# Fitting a nanobody to a GNAT-family N-acetylglutamate synthase

Let's begin with a methionine. It sits on a loop near the amino terminus of our target, a GNAT-family N-acetylglutamate synthase from Gammaproteobacteria, close to a helix and a strand bearing small and aliphatic side chains.

Here is the target: MNAPRPARMADASEIARLAGELGYPVDAATMVARLEALAADPRQCVCVIDREGALGGWIAVARRLSLEGGERVEITGLVVDSTVRRGGVGRSLAAAAEAWAREQGVGLVLVRSNVQRRASHPFYEGLGYVRNKSQHVYTRHLG

And here is the starting nanobody: QVQLVESGGGLVQPGRSLRLSCAASGYTISDYAIAWYRQAPGKQRELVASIWDDGSSYYADSVKGRFTISRDNGKNTVYLQMNSLKPEDTAVYYCNVRWSNYWGQGTQVTVSS

Structure prediction before any mutation:
């Protein structure tokens, strides 16, 4: 299995493909724009794993500050190609995120996992993450 | 093994120029983004400029118009041209493969009269 590497702009279409397979449709041009925005923010990091001429997965992380909790690193997205899920790709990407958090001087990594994705709990628990809470997401579109 | 080596730092008067170099080995710089960061004593390290695999570049507001990032793929080297230097630019400058833990050792830039 290849080691994680930093994402580059040339990865945009494969990052978009994997997001779409997970149910988040996005075209490559939109993904380029998103990567450019993340590139401008020093608190962001995107890593990928190569597999057989494509990407086996990607992880996006952000250093966040909250008034009540201080600094933490949040996994904002972790996508593994379904055809390679048993190859340790997700574990390897999570380890890269944790290494980046340590380099940032941040000792807490968190992830918000959709409760409907039942496979996520055994995955994160197997990595040593502890389930903290469940919460609802409320949205309002502003006109 | 990936190695990044900075050079070109020094002591200069305000208003003068310096050109920093970041030579890479074990890594093809045109495939990824290379960034310059700087850290003044007692301050957090800040992103100064980056150049990406598609040729796009980013600059911090404090250096826009004065600094230019470029690369020479034949020499596997990234440059930071720093013009109109100010005392506020005094720092150790580091090159880094953006979104990685690969860092150079740094080169000191001191701007003082």
């Amino acid at each position: 299995m290849n080691a994680p590497r930093p994402a580059r702009m040339a990865d945009a279409s494969e990052i978009a493909r994997l997001a779409g397979e997970l149910g988040y449709p996005v075209d490559a041009a939109t993904m380029v724009a998103r990567l450019e925005a993340l590139a401008a923010d020093p608190r962001q990091c995107v890593c990928v794993i190569d597999r057989e001429g494509a990407l086996g997965g990607w992880i996006a992380v952000a250093r966040r500050l909250s008034l009540e909790g201080g600094e933490r690193v949040e996994i904002t997205g972790l996508v593994v190609d379904s055809t390679v899920r048993r190859g340790g790709v997700g574990r390897s990407l999570a380890a890269a995120a944790e290494a980046w958090a340590r380099e940032q001087g941040v000792g807490l990594v968190l992830v918000r996992s959709n409760v409907q994705r039942r496979a996520s709990h055994p995955f994160y628990e197997g990595l040593g993450y502890v389930r903290n809470k469940s919460q609802h997401v409320y949205t309002r579109h502003l006109g | 093994q990936v190695q990044l080596v900075e050079s070109g730092g020094g002591l200069v008067q305000p208003g003068r120029s310096l050109r920093l170099s970041c030579a890479a080995s074990g890594y093809t710089i045109s495939d990824y983004a290379i960034a310059w960061y700087r850290q003044a004593p007692g301050k957090q390290r800040e992103l100064v400029a980056s150049i990406w695999d598609d040729g796009s570049s980013y600059y911090a507001d404090s250096v826009k118009g004065r600094f230019t990032i470029s690369r020479d793929n034949g020499k596997n080297t990234v440059y930071l041209q720093m013009n109109s230097l100010k005392p506020e630019d005094t720092a150790v400058y580091y090159c880094n493969v953006r979104w990685s833990n690969y860092w150079g050792q740094g080169t000191q830039v001191t701007v003082s009269s």

Numbering is sequential along each chain, with no antibody scheme. Our methionine is target Met9, and the binder's CDR2 loop gathers around it. CDR1 lies along target Arg5, Pro6 and Arg8, while CDR3 reaches between the helix and the strand.

Every structure and outcome here is computed from a predicted interface, with nothing measured. A script chooses the substitutions and applies them to the best design so far, which I call the parent.

## The pocket between helix and strand

We start with p.Trp99Phe in CDR3. The tryptophan lies against target Ala7, Leu35, Leu38, Ala39, Cys45 and Val46, and hydrogen-bonds to the Gln44 backbone. With phenylalanine in place, the target is predicted to be engaged better, and this design becomes the parent.

The new ring gives up the hydrogen bond, keeps those neighbours and adds packing against target Pro6 and Gln44. Binder Tyr37 gains a hydrogen bond to the target's Ala39 backbone, while binder Arg45 loses its salt bridge to Glu103. The smaller ring probably sits more comfortably in this largely nonpolar pocket.

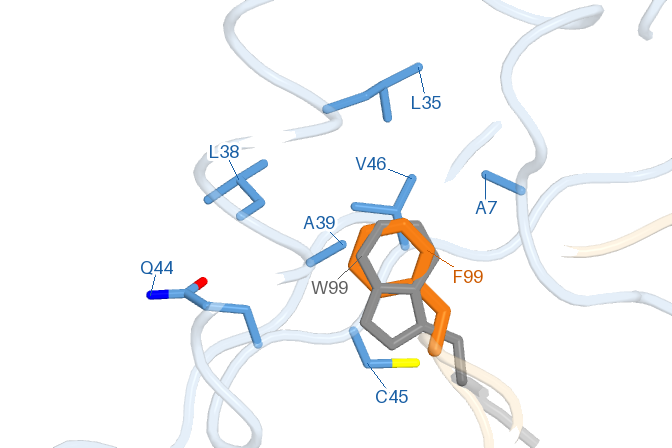
Here is p.Trp99Phe, old side chain gray and new one orange, with target residues including Leu38, Gln44 and Val46 in blue. Here and below, any dashes link polar atoms that lie close in one sampled model; the text counts only contacts that most of the models share.

Next, p.Phe99Ser comes with p.Ser100Pro. Phe99 fills the pocket, while Ser100 only grazes target Pro6 and Trp100. We log the pair, and predicted affinity falls sharply. No reliable bound arrangement emerges. An emptied pocket or a stiffened loop could be responsible.

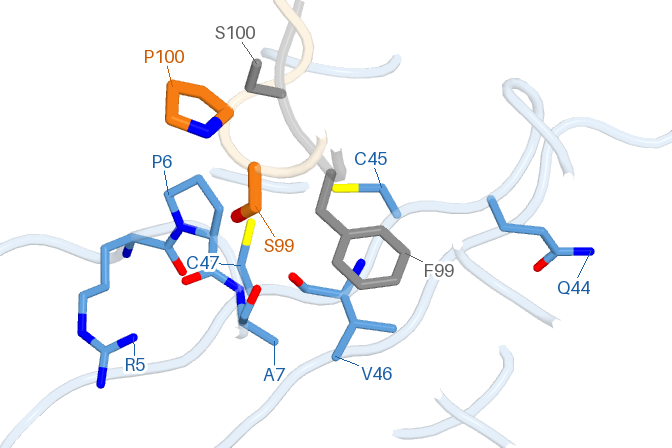
The p.Phe99Ser and p.Ser100Pro design is overlaid on the parent's pose, near target Pro6, Gln44 and Val46.

## Around the target's Arg8 and Met9

Now take p.Ala33Ile in CDR1 with p.Asp54Thr in CDR2. Ala33 has no lasting contact, and Asp54 rests on target Met9. Should both be made, recognition is expected to improve, so both pass into the parent.

Ile33 reaches target Arg8, Met9 and Ala39, and Thr54 stays on Met9, though binder Trp52 lets go of Leu35 and Ala39. Isoleucine may be filling a gap, but we cannot divide the credit between the substitutions.

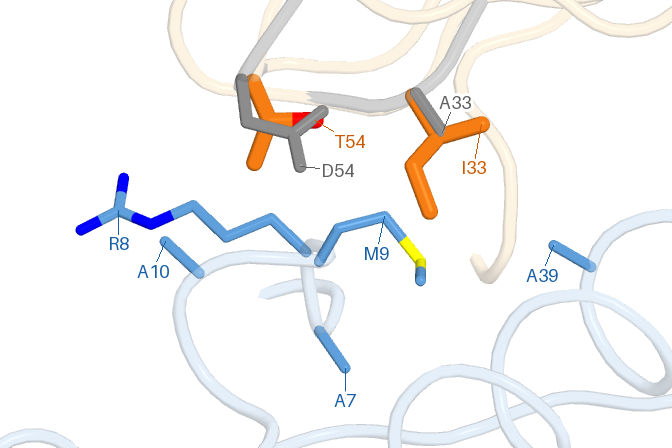
We see p.Ala33Ile and p.Asp54Thr beside target Arg8, Met9 and Ala39.

In p.Trp52Phe, the outgoing CDR2 ring touches target Met9 and Glu36. The modelled design engages the target about as well as the parent, which we keep. Phenylalanine makes the same contacts, suggesting that either aromatic ring covers this patch.

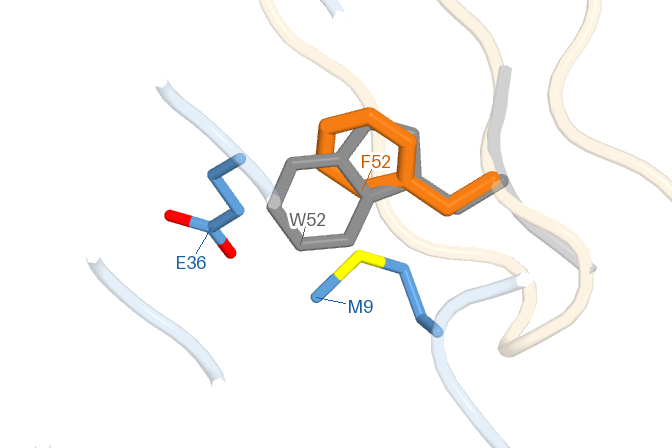
The p.Trp52Phe substitution appears with target Met9 and Glu36.

What about p.Asp31Ser, where the CDR1 aspartate merely brushes target Arg8? Predicted affinity is roughly maintained, and the parent stands. Serine is similarly peripheral, so the negative charge seems to contribute little.

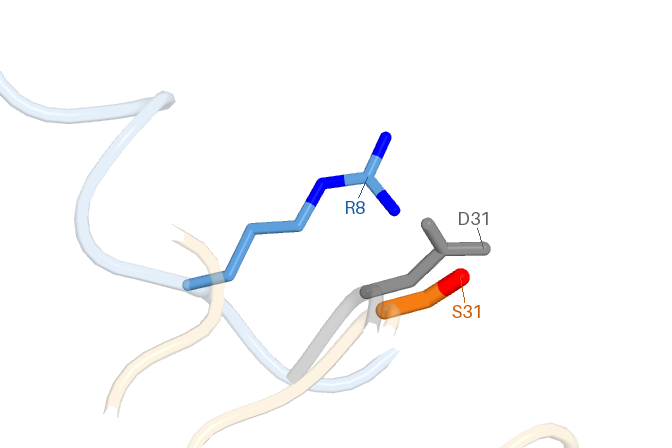
Target Arg8 is drawn beside p.Asp31Ser.

## The pocket and its rim

With p.Phe99Trp, tryptophan replaces the ring lying between target Pro6, Leu38 and Val46. Should we make this reversal, predicted recognition deteriorates greatly, so Phe99 stays. Tryptophan recovers its hydrogen bond to the target's Gln44 backbone but lacks the Pro6 contact, and binder Ile33 slips off Arg8. Shape apparently matters more here than that bond.

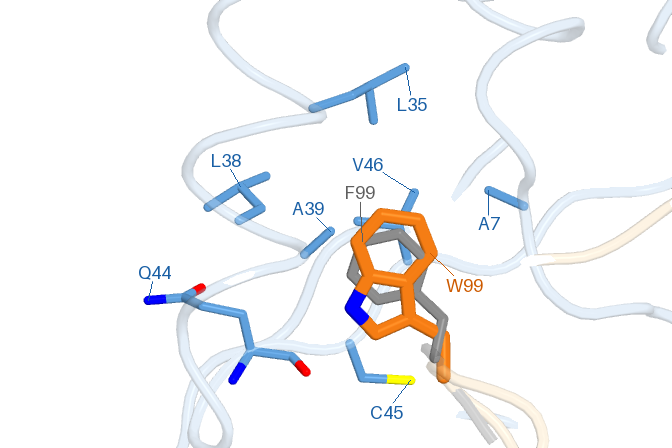
Here p.Phe99Trp sits among target Leu35, Leu38, Gln44 and Val46.

Consider p.Trp52Glu with p.Phe99Tyr, changing both the ring on target Met9 and Glu36 and the ring in the pocket. With these in place, computed engagement is far worse than the parent's, and the binder cannot be placed with confidence. Glutamate might repel target Glu36, or tyrosine might bury an unpartnered hydroxyl; this design cannot tell us which.

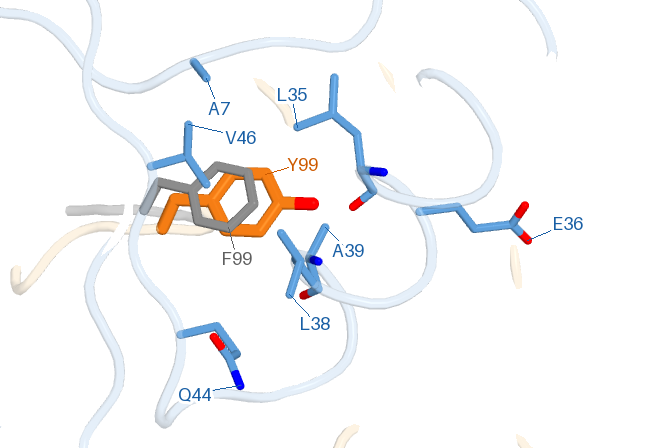
The p.Phe99Tyr substitution is superimposed on the parent's pose, near target Leu38, Gln44 and Val46.

At the rim, p.Ser100Gly removes a side chain that only skims target Pro6 and Trp100. We log a large loss of predicted affinity. Glycine still skims Pro6, but contacts shift elsewhere: binder Ile33 leaves Arg8 and binder Tyr37 leaves Pro42, although the Arg45 salt bridge returns. Serine may help hold CDR3 in shape.

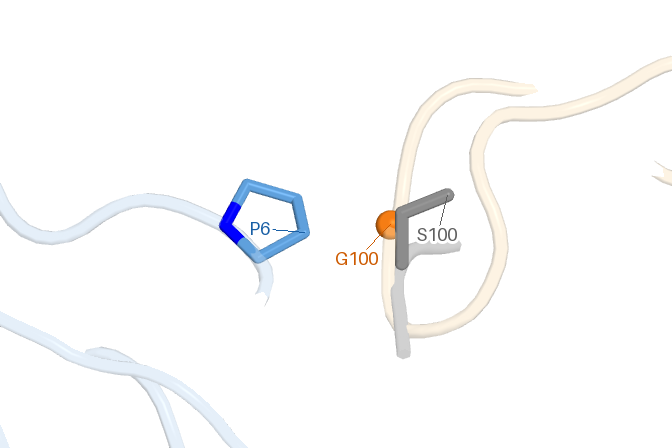
We see p.Ser100Gly next to target Pro6.

## Along the target's amino-terminal loop

Now p.Asp53Leu, in CDR2. The aspartate lies against target Arg8 and Met9 and hydrogen-bonds to the backbone of Met9 and Ala10. Should leucine take over, recognition is predicted to deteriorate severely. There is no trustworthy pose to inspect, but leucine's side chain cannot accept hydrogen bonds, so an anchor is probably lost.

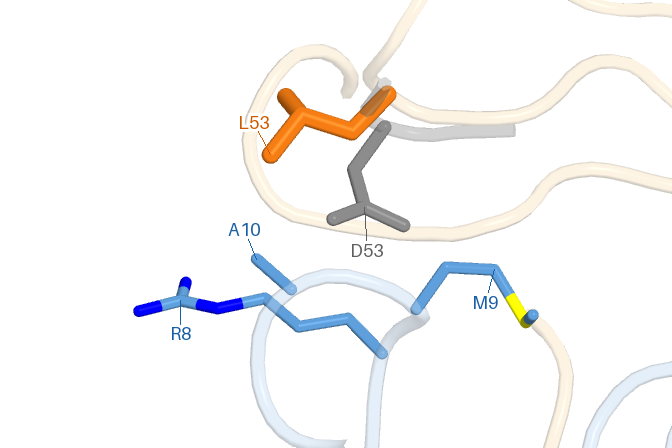
Laid onto the parent's pose, p.Asp53Leu faces target Arg8, Met9 and Ala10.

The next design pairs p.Ile33Val with p.Asp53Glu. Ile33 spans target Arg8, Met9 and Ala39, and Asp53 holds the loop's backbone. With both substitutions, the target is engaged far worse in the prediction.

Glutamate keeps the backbone hydrogen bonds, valine hardly reaches Met9 and Ala39, and binder Thr54 comes off Met9. The shorter valine may leave a gap, the longer glutamate may displace CDR2, or both.

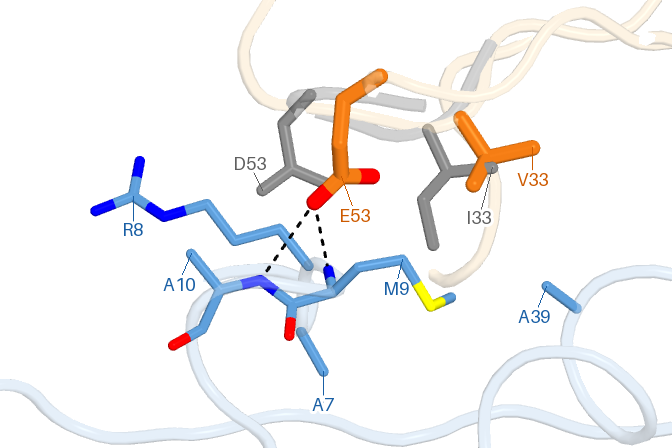
Together, p.Ile33Val and p.Asp53Glu appear with target Arg8, Met9, Ala10 and Ala39.

Then comes p.Ser100Glu, again replacing the serine in light contact with target Pro6 and Trp100. Predicted affinity: much worsened. Glutamate settles against Pro6, binder Tyr27 loses its own contact there, and binder Asn101 gains hydrogen bonds to target Glu103 and Gln104. Taken with glycine, this suggests that the position needs a side chain, but a small one.

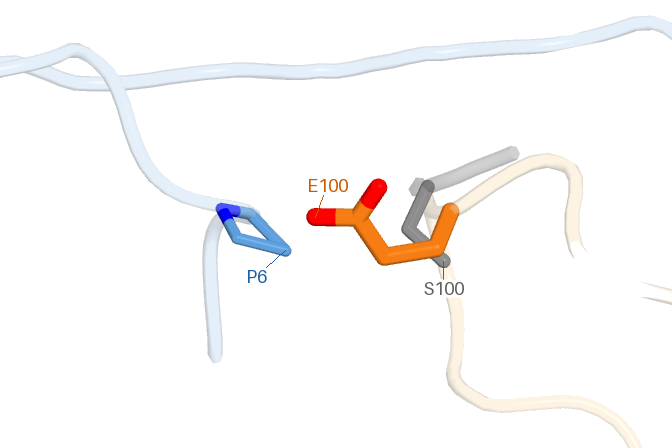
Target Pro6 is shown with p.Ser100Glu.

Try p.Ile33Tyr, where isoleucine meets target Arg8, Met9 and Ala39. Should it be made, we can expect far poorer recognition in the model. Tyrosine retains only Ala39, and binder Arg98 loses its packing on that residue. The long, flat ring probably cannot tuck against the loop as a branched chain does.

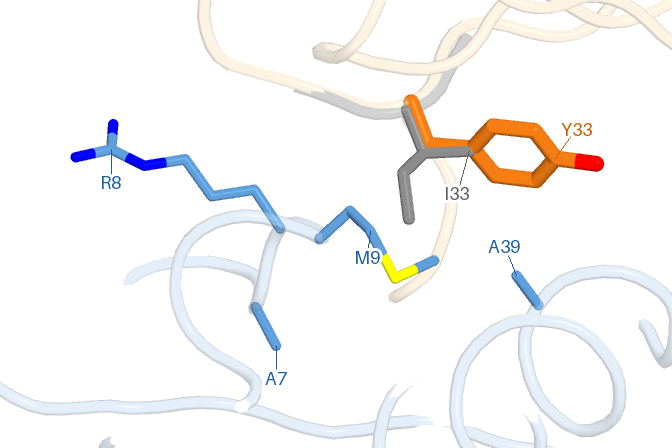
Here is p.Ile33Tyr among target Arg8, Met9 and Ala39.

With p.Asp31Glu, we lengthen the aspartate that just reaches target Arg8. The target is predicted to be engaged about as well as by the parent, so Asp31 remains. Glutamate does form a salt bridge with Arg8, but at the edge of an interface, competition from water may cancel the benefit.

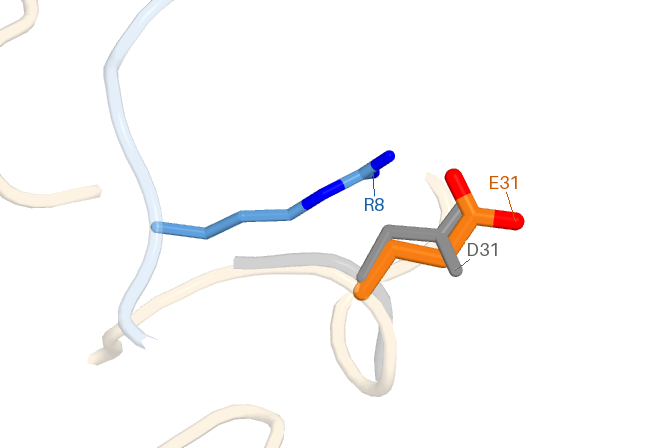
The p.Asp31Glu substitution is drawn with target Arg8.

## The pocket and the target's Pro6

Now p.Phe99Ser comes alone, replacing the ring that touches target Pro6, Ala7, Leu38, Ala39 and Gln44 through Val46. We log a steep drop in predicted affinity. No dependable pose is found, so serine is enough to do this without the neighbouring proline substitution. It is presumably too small and polar for the pocket.

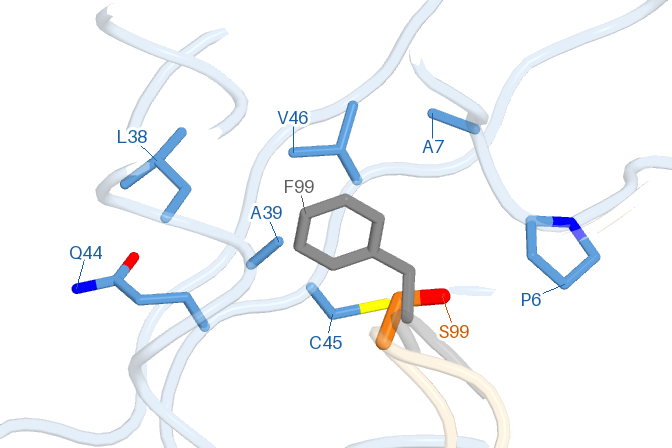
Overlaid on the parent's pose, p.Phe99Ser lies among target Pro6, Leu38 and Val46.

Another design combines p.Tyr27Arg with p.Phe99Lys. Tyr27, in CDR1, leans on target Pro6, and Phe99 occupies the adjoining pocket. Should both be made, computed recognition deteriorates drastically, and the binder's placement becomes uncertain. Burying lysine's charge is a plausible cost, though the arginine may contribute too.

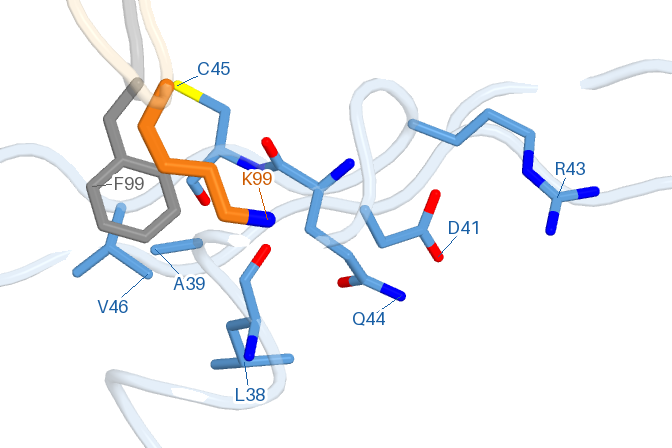
We see p.Phe99Lys laid onto the parent's pose, near target Leu38, Asp41 and Val46.

## The CDR2 flank

In p.Thr54Ser, a methyl group is trimmed from a residue resting on target Met9. With serine in place, predicted engagement is worse than the parent's, and we keep threonine. Serine makes no persistent contact, whereas both aspartate and threonine reach Met9, so a little more bulk seems useful.

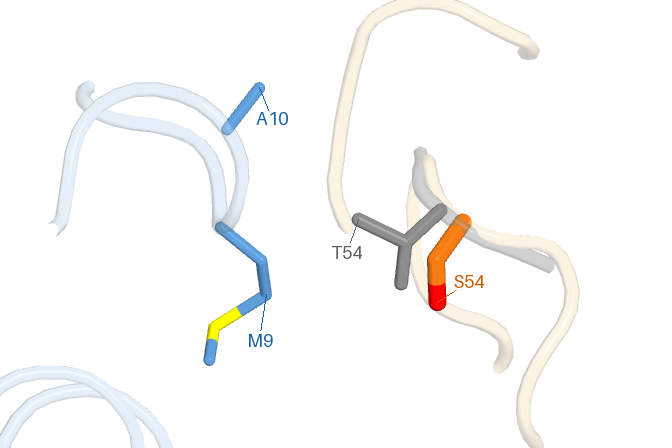
Target Met9 and Ala10 accompany p.Thr54Ser.

Further along CDR2, p.Tyr58Ile replaces a tyrosine in glancing contact with target Glu36. We log improved predicted affinity, and this design becomes the parent.

Isoleucine itself scarcely meets Glu36, so its own contacts do not explain the gain. Elsewhere, binder Trp52 picks up target Val32, Thr54 picks up target Ala10, and Asn101 hydrogen-bonds to target Gln104. Perhaps the smaller side chain lets the binder settle differently.

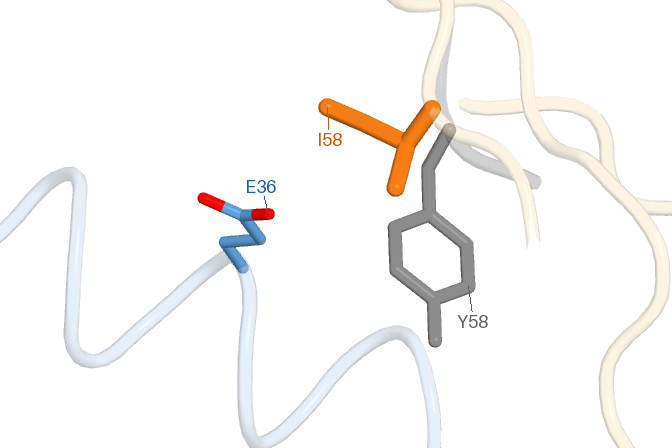
Here p.Tyr58Ile is shown beside target Glu36.

## What this surface asks of a binder

That design is the best overall, carrying p.Ala33Ile, p.Asp54Thr, p.Tyr58Ile and p.Trp99Phe. It is predicted to bind far better than the starting nanobody, and its interface is modelled with confidence.

Its sequence is: QVQLVESGGGLVQPGRSLRLSCAASGYTISDYIIAWYRQAPGKQRELVASIWDTGSSIYADSVKGRFTISRDNGKNTVYLQMNSLKPEDTAVYYCNVRFSNYWGQGTQVTVSS

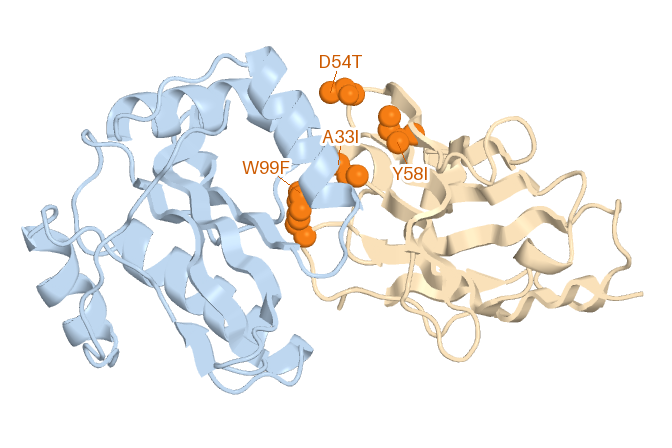
The whole complex shows the target in pale blue and the binder in pale orange, with side chains changed from the start as orange spheres.

So what do the predictions favor? They favor phenylalanine at binder position 99, in the pocket between helix and strand. Along the target's Met9 loop, they favor a branched hydrophobic isoleucine at binder position 33, a short hydrogen-bond acceptor, aspartate, at 53, and threonine over serine at 54. Either tryptophan or phenylalanine serves at 52, isoleucine is preferred to tyrosine at 58, and position 31 tolerates both substitutions tried. Binder Tyr37 and Arg98 add hydrogen bonds to the target backbone around Ala39, though neither is tested by substitution.

The predictions argue against tryptophan or serine in the pocket, and probably against other polar or charged residues there. They also disfavor tyrosine at 33, leucine at 53, and glycine or glutamate in place of Ser100, however lightly that serine touches. On this target, they reward side chains that fit closely and preserve the hold on the Met9 backbone more than they reward an extra salt bridge at the edge.